The starting design was a 65-residue minibinder modelled against the flagellar protein FlgN from a Planctomycetaceae bacterium.

Target: MQTLDQETALCNALEQSGREYARAIGELDVLMSVLAGGTGDEQTALQLQRLAVRTRDTEARVTPLREQWKAHGKMPGYRLREVMASQERLLGELIQRIDDIERVAREARDQLIPRIDKTTQTREMRSAYARSIRHATE

Starting design: METYEEKLERLKKELEEAEEEYEKFREEHPNSSGDNPKILILKLLRIILLSFSIYIIKDMIDMES

Predicted starting complex, target first:
Amino acid sequence: MQTLDQETALCNALEQSGREYARAIGELDVLMSVLAGGTGDEQTALQLQRLAVRTRDTEARVTPLREQWKAHGKMPGYRLREVMASQERLLGELIQRIDDIERVAREARDQLIPRIDKTTQTREMRSAYARSIRHATE
Amino acid sequence: METYEEKLERLKKELEEAEEEYEKFREEHPNSSGDNPKILILKLLRIILLSFSIYIIKDMIDMES
């Protein structure tokens, strides 16, 4: 079978992943304005939890295609190189948005008395983190 | 402009710092009642996204060799 089919499939998955990251960036921009207004605390945590699940799901779709492509040892075509660079840039933008949102959330928290415990949500997120780490180290 | 190798080194350092900040935040709120799900989720998201970025950069470096 042709190695082009594997590279094309990987490019398609990475492009879809990029569109999902671009959508997430927009959602974080809206979330930032909600946090600046001091509303939507419960909804904010739910939105972030959903984003974490979507991000993990995106990597789970892409990872086997990357591993299959790499096992062939072929040189990447132009499209694959461009799509990977674009995805890397989008991840950088997401990380920057996460940093900005945390800064705003922490500043608001410092002006309020620490309270409400939501350890159940934290436990679910730690499970997603553990799965992500296992994939990165494989 | 930063090379992919330089960026990889920087991102690895950022990941280590993010993991340290996550653990420090947990220690500063020892009762779990001090955990803010927004802050913890954001710290975990940053770690996840850094891990993905590092994985992509490693592939890009391998593709140049």

The binder's second helix lay along the target's helices. Binder L42, L45, L49 and F52 met a largely hydrophobic strip including target L48, I98, I95 and L91, while M60 and M63 reached target M84. Binder K7, K43, R46 and D59 added salt bridges. All structures and binding effects here are computed, not measured, and may be mistaken.

## Position 55

The variant bearing Y to F at position 55 was predicted to engage the target less tightly than the starting design. This second-helix ring lost its hydroxyl and moved from target R66 to E59 and V62. Losing the arginine contact may have been the cost.

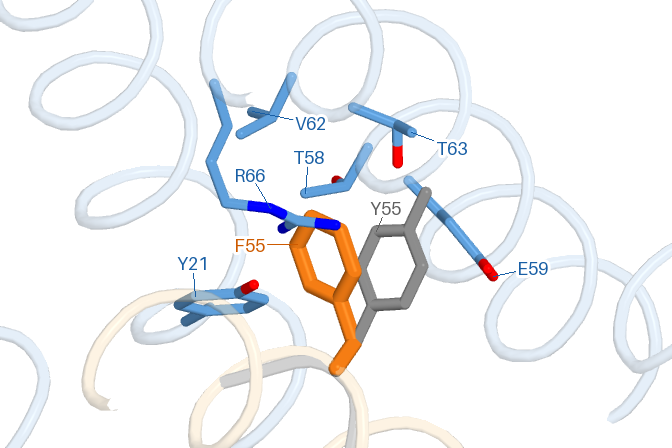
Y to F at position 55 near target E59, V62 and R66, with the old side chain gray, the new orange and target residues blue. These views use one predicted model apiece and draw its polar contacts as dashes; the text follows the consensus of the predictions, so the two can differ.

## Positions 33, 42, 55 and 63

We estimated that S to E at position 33, L to N at 42, Y to H at 55 and M to K at 63 greatly diminished binding. No reliable pose emerged. Binder L42 and M63 had filled largely hydrophobic sites, around target I98 and W69 respectively, which polar replacements probably suited poorly.

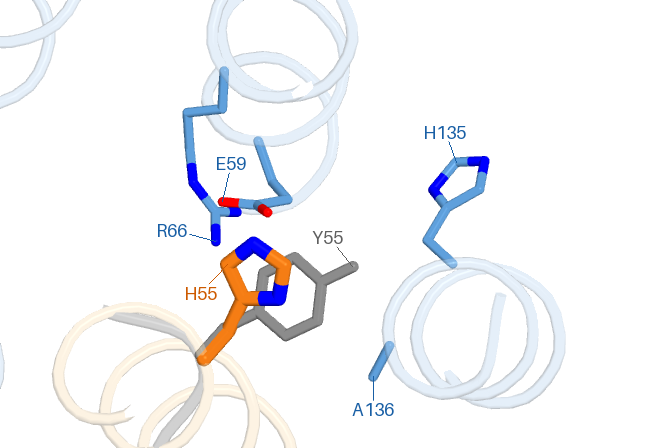
Y to H at position 55, overlaid on the earlier pose, near target E59 and R66.

## Positions 29, 49, 53 and 55

Comparing H to L at position 29, L to M at 49, S to D at 53 and Y to F at 55 with the working design, predictions strongly favored the latter. The binder docked differently, with residue 49 leaving target L94 and I95 for I98 and D99. Binder D53 lost the serine's contact with target L91, plausibly a poor neighbor for a charge.

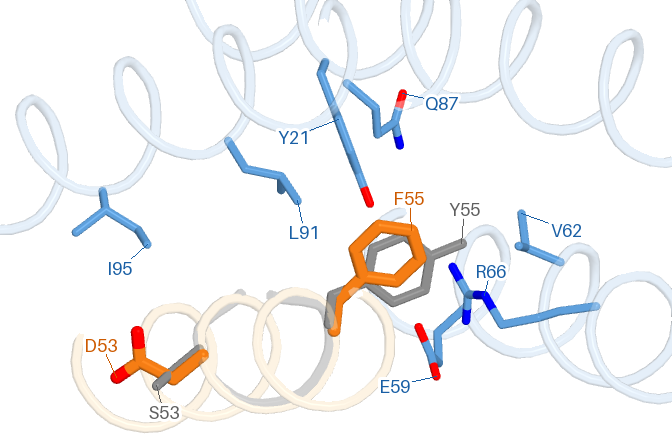
Y to F at position 55 and S to D at 53, near target E59, L91 and I95.

## Positions 25, 38, 55 and 56

With F to A at position 25, K to Q at 38, Y to F at 55 and I to A at 56, the variant was predicted to perform like the working design. In a different pose, binder Q38 hydrogen-bonded to the backbone of target G40, and A56 touched target L91 instead of M84 and E88. Gains may have offset losses.

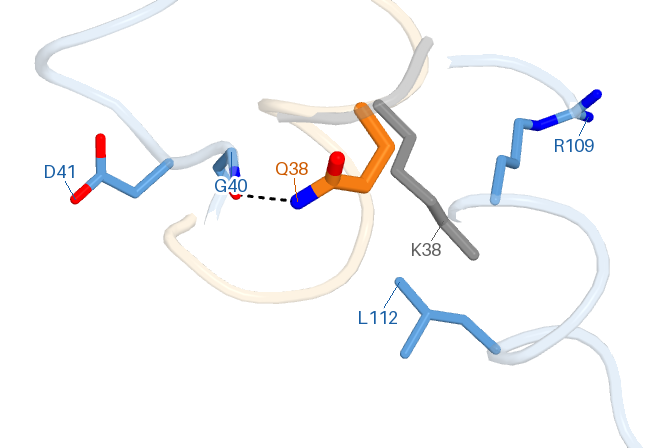
K to Q at position 38, near target G40 and R109.

## Positions 7, 33, 42 and 44

Swapping K to N at position 7, S to Q at 33, and L to F at both 42 and 44 brought a large predicted impairment. On the binder's first helix, residue 7 traded its salt bridge to target E88 for a hydrogen bond. Binder F42 kept the leucine's partners and F44 reached target A128 and Y129, but the pose shifted, perhaps to accommodate the rings.

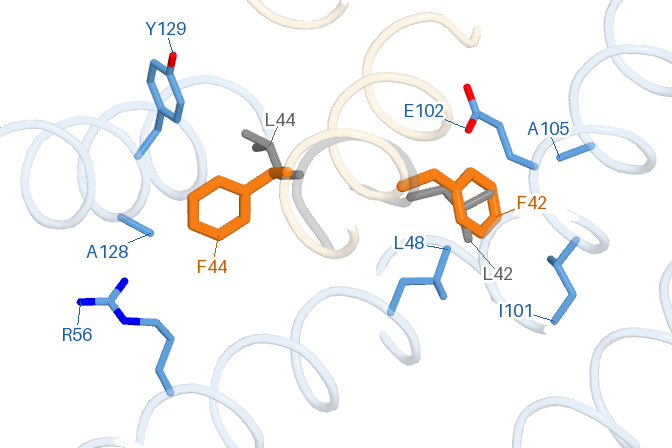
L to F at positions 42 and 44, near target L48, I101 and Y129.

## Positions 32, 42, 51 and 52

The variant bearing S to K at position 32, L to W at 42, S to M at 51 and F to K at 52 was expected to bind less tightly than the working design. The pose shifted, and bulky binder W42 reached target L28 and T44. Binder K52 only grazed the site where phenylalanine had rested on target T55, E59 and L91, suggesting lost hydrophobic packing.

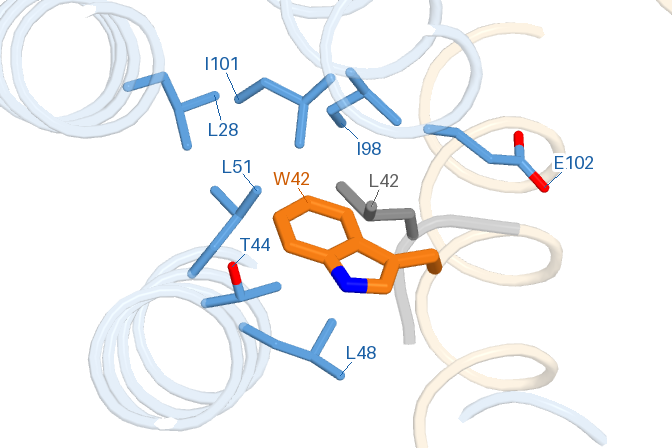
L to W at position 42, near target L28, T44 and I98.

## Positions 32, 36, 40 and 53

We estimated that S to P at position 32, N to T at 36, L to I at 40 and S to A at 53 left binding about unchanged. Binder residues 32 and 40 stayed off the interface despite a shifted pose. Binder A53 still touched target L91, so the serine hydroxyl seemed dispensable.

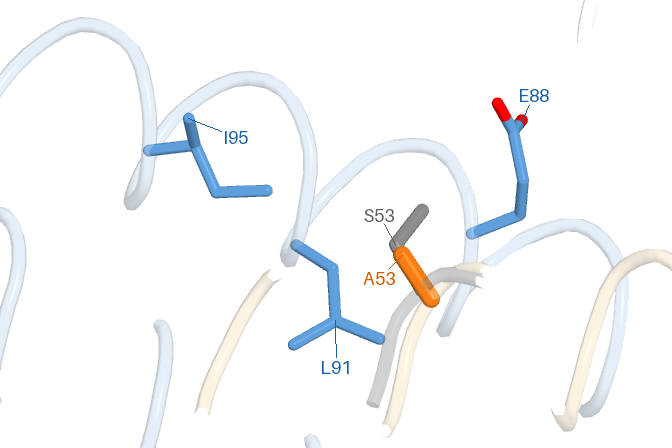
S to A at position 53, near target L91.

## Positions 40, 45, 52 and 60

Comparing L to F at position 40, L to R at 45, F to E at 52 and M to K at 60 with the working design, the latter held a large predicted advantage. The variant had no dependable pose. Binder L45, F52 and M60 had covered target I98, L91 and M84 respectively, and burying charges there would probably be expensive.

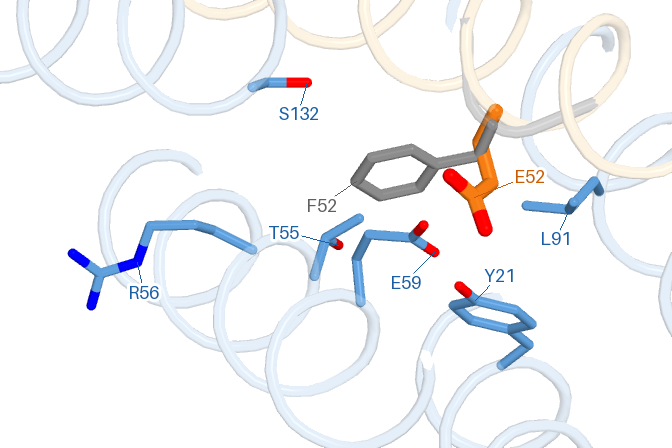
F to E at position 52, overlaid on the earlier pose, near target E59 and L91.

## Position 46

With R to F at position 46, the variant was predicted to fall far short of the working design. The second-helix salt bridge to target D99 vanished, and the ring lay against target E102 and R106 in a different pose. This lone swap suggested that the charge pair helped position the helix.

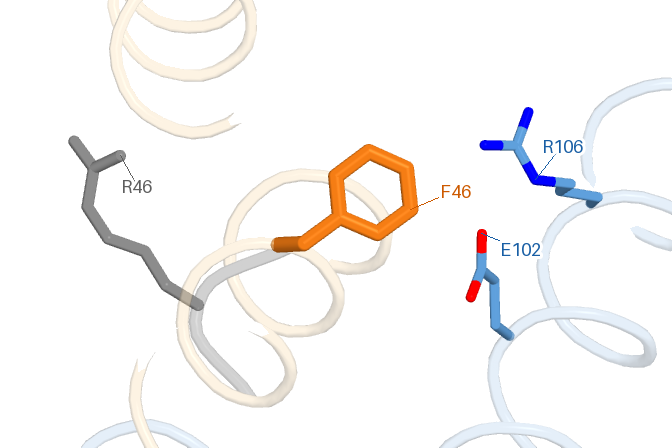
R to F at position 46, near target E102 and R106.

## Position 44

Swapping L to R at position 44 gave a predicted improvement. This second-helix leucine had no lasting target contact, whereas the arginine sat near target R56 in a shifted pose. Like charges normally repel, so the contacts did not explain the gain. The variant became the working design.

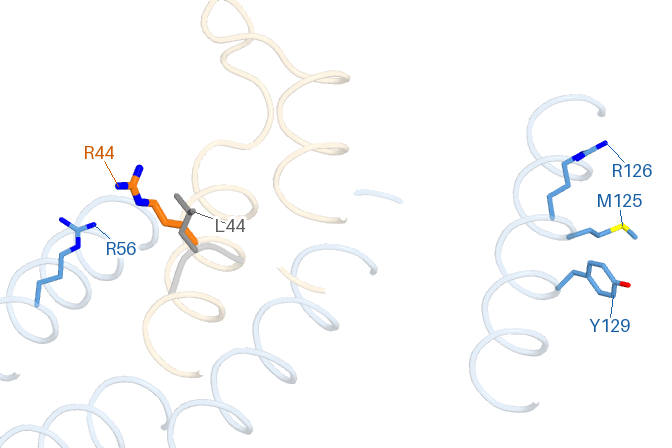
L to R at position 44, near target R56 and Y129.

## Position 52

The variant bearing F to M at position 52 was predicted to bind about as tightly as the working design. Methionine kept the contacts with target T55, E59 and L91 and added Y21. A flexible hydrophobic chain apparently served as well as a ring, but F52 was retained.

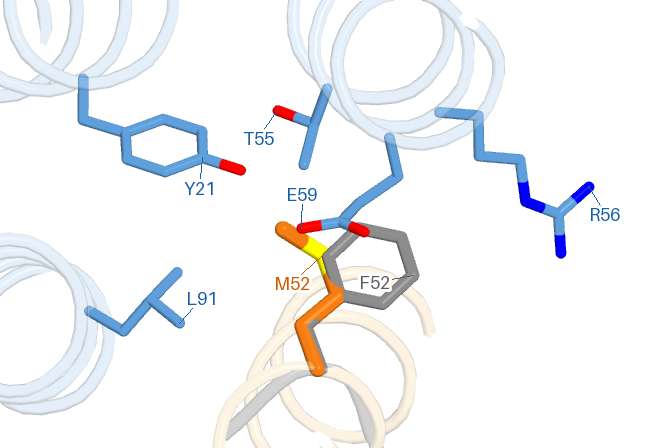
F to M at position 52, near target Y21, T55 and L91.

## Positions 20, 37, 41 and 55

We estimated that E to K at position 20, P to L at 37, I to L at 41 and Y to F at 55 boosted binding. Early in the second helix, binder L37 gained a contact with target A45, while L41 kept target A45, L48 and Q49. Binder N36 and I39 also engaged target R109. Binder K20 stayed clear, and F55 this time remained on target R66. Extra packing may have helped, though no single swap could be credited. All four entered the working design.

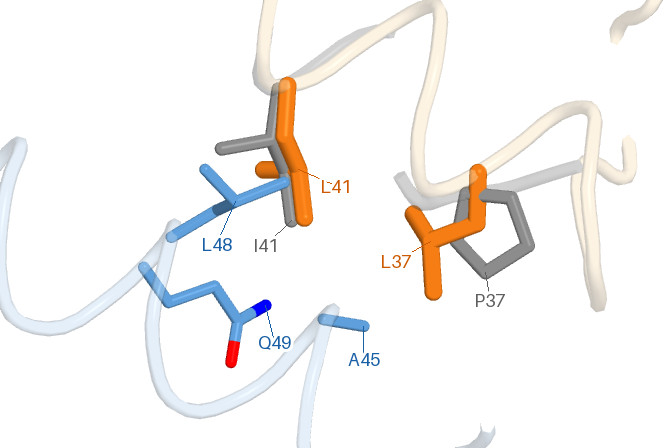
P to L at position 37 and I to L at 41, near target A45, L48 and Q49.

## Position 14

Comparing E to K at position 14 with the working design gave a predicted tie. This first-helix residue went from no regular contact to brushing target I95 and D99, and binder R46 gained a salt bridge to target E102. These additions apparently mattered little, and the swap was dropped.

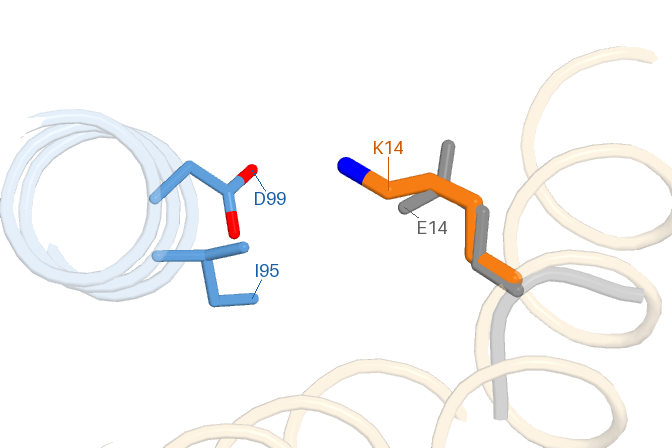
E to K at position 14, near target I95 and D99.

## Positions 37, 40, 42 and 49

With L to I at position 37, L to D at 40, and L to Y at both 42 and 49, the variant was predicted to underperform the working design. The binder relocated: residue 37 lost target A45, residue 42 left target L48 and I98, and residue 49 left target L94 and I95. The larger, more polar tyrosines may not have fitted the leucine sites.

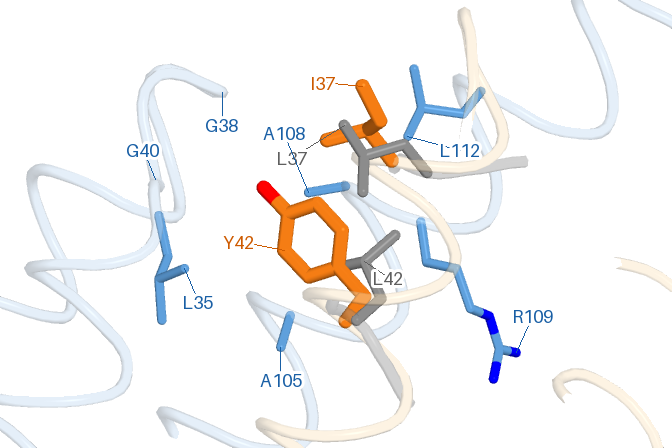
L to Y at position 42 and L to I at 37, near target L35, A105 and R109.

## Position 42

Swapping L to E at position 42 caused a large predicted impairment. The leucine had nestled among target L48, I98, I101 and E102, but glutamate touched only target L35, in another pose. A negative charge probably could not settle among hydrophobic residues beside another acid.

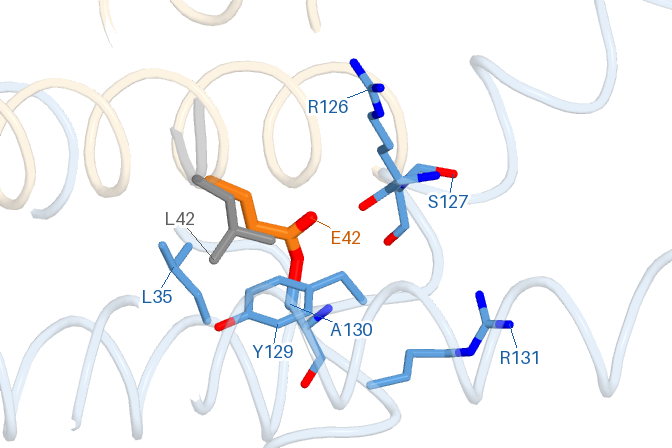
L to E at position 42, near target L35.

## Positions 35, 45, 48 and 57

The variant bearing D to N at position 35, L to I at 45, I to L at 48 and I to V at 57 was expected to bind much like the working design. These conservative second-helix swaps changed little: binder I45 added target L48, binder L48 lost target R56, and the shorter V57 only skimmed target E88. None was kept.

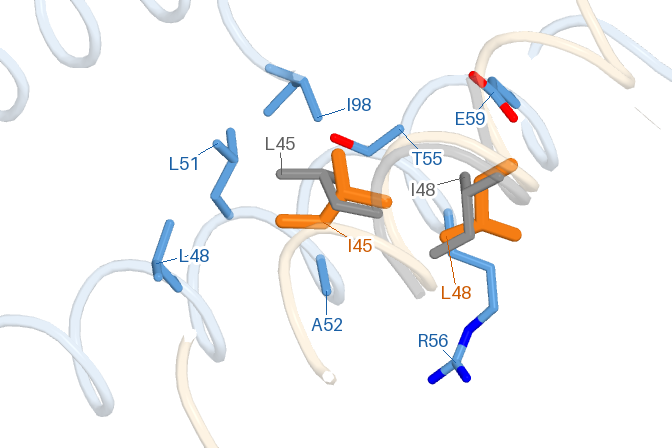
L to I at position 45 and I to L at 48, near target L48, T55 and I98.

## What the predictions favor

The best design carried binder K20, L37, L41, R44 and F55, and was predicted to bind better than the start.

Final design: METYEEKLERLKKELEEAEKEYEKFREEHPNSSGDNLKILLLKRLRIILLSFSIFIIKDMIDMES

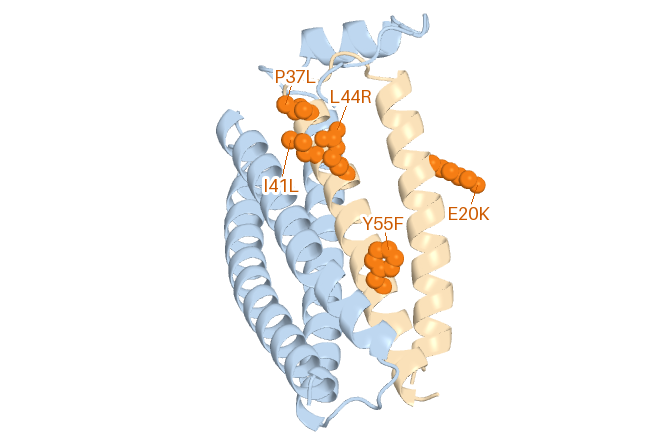
The final complex, with the target pale blue, the binder pale orange and changed side chains as orange spheres.

The predictions favor a helix presenting hydrophobic side chains at binder positions 41, 42, 45, 49, 52, 60 and 63, running from target A45 past I98 and L91 to M84. Leucine looks best suited to position 42, where every variant with a replacement fared worse, although only glutamate was tested alone. Position 52 accepts phenylalanine or methionine, and position 53 a small neutral residue.

At the edges, the models favor keeping binder R46 against target D99, and the best design also retains binder K7, K43 and D59 opposite complementary charges. Arginine is preferred to leucine at position 44, for unclear reasons, while the value of F55 remains uncertain. The predictions mainly warn against charges on the hydrophobic face, large rings at its leucine sites, and loss of the R46 salt bridge.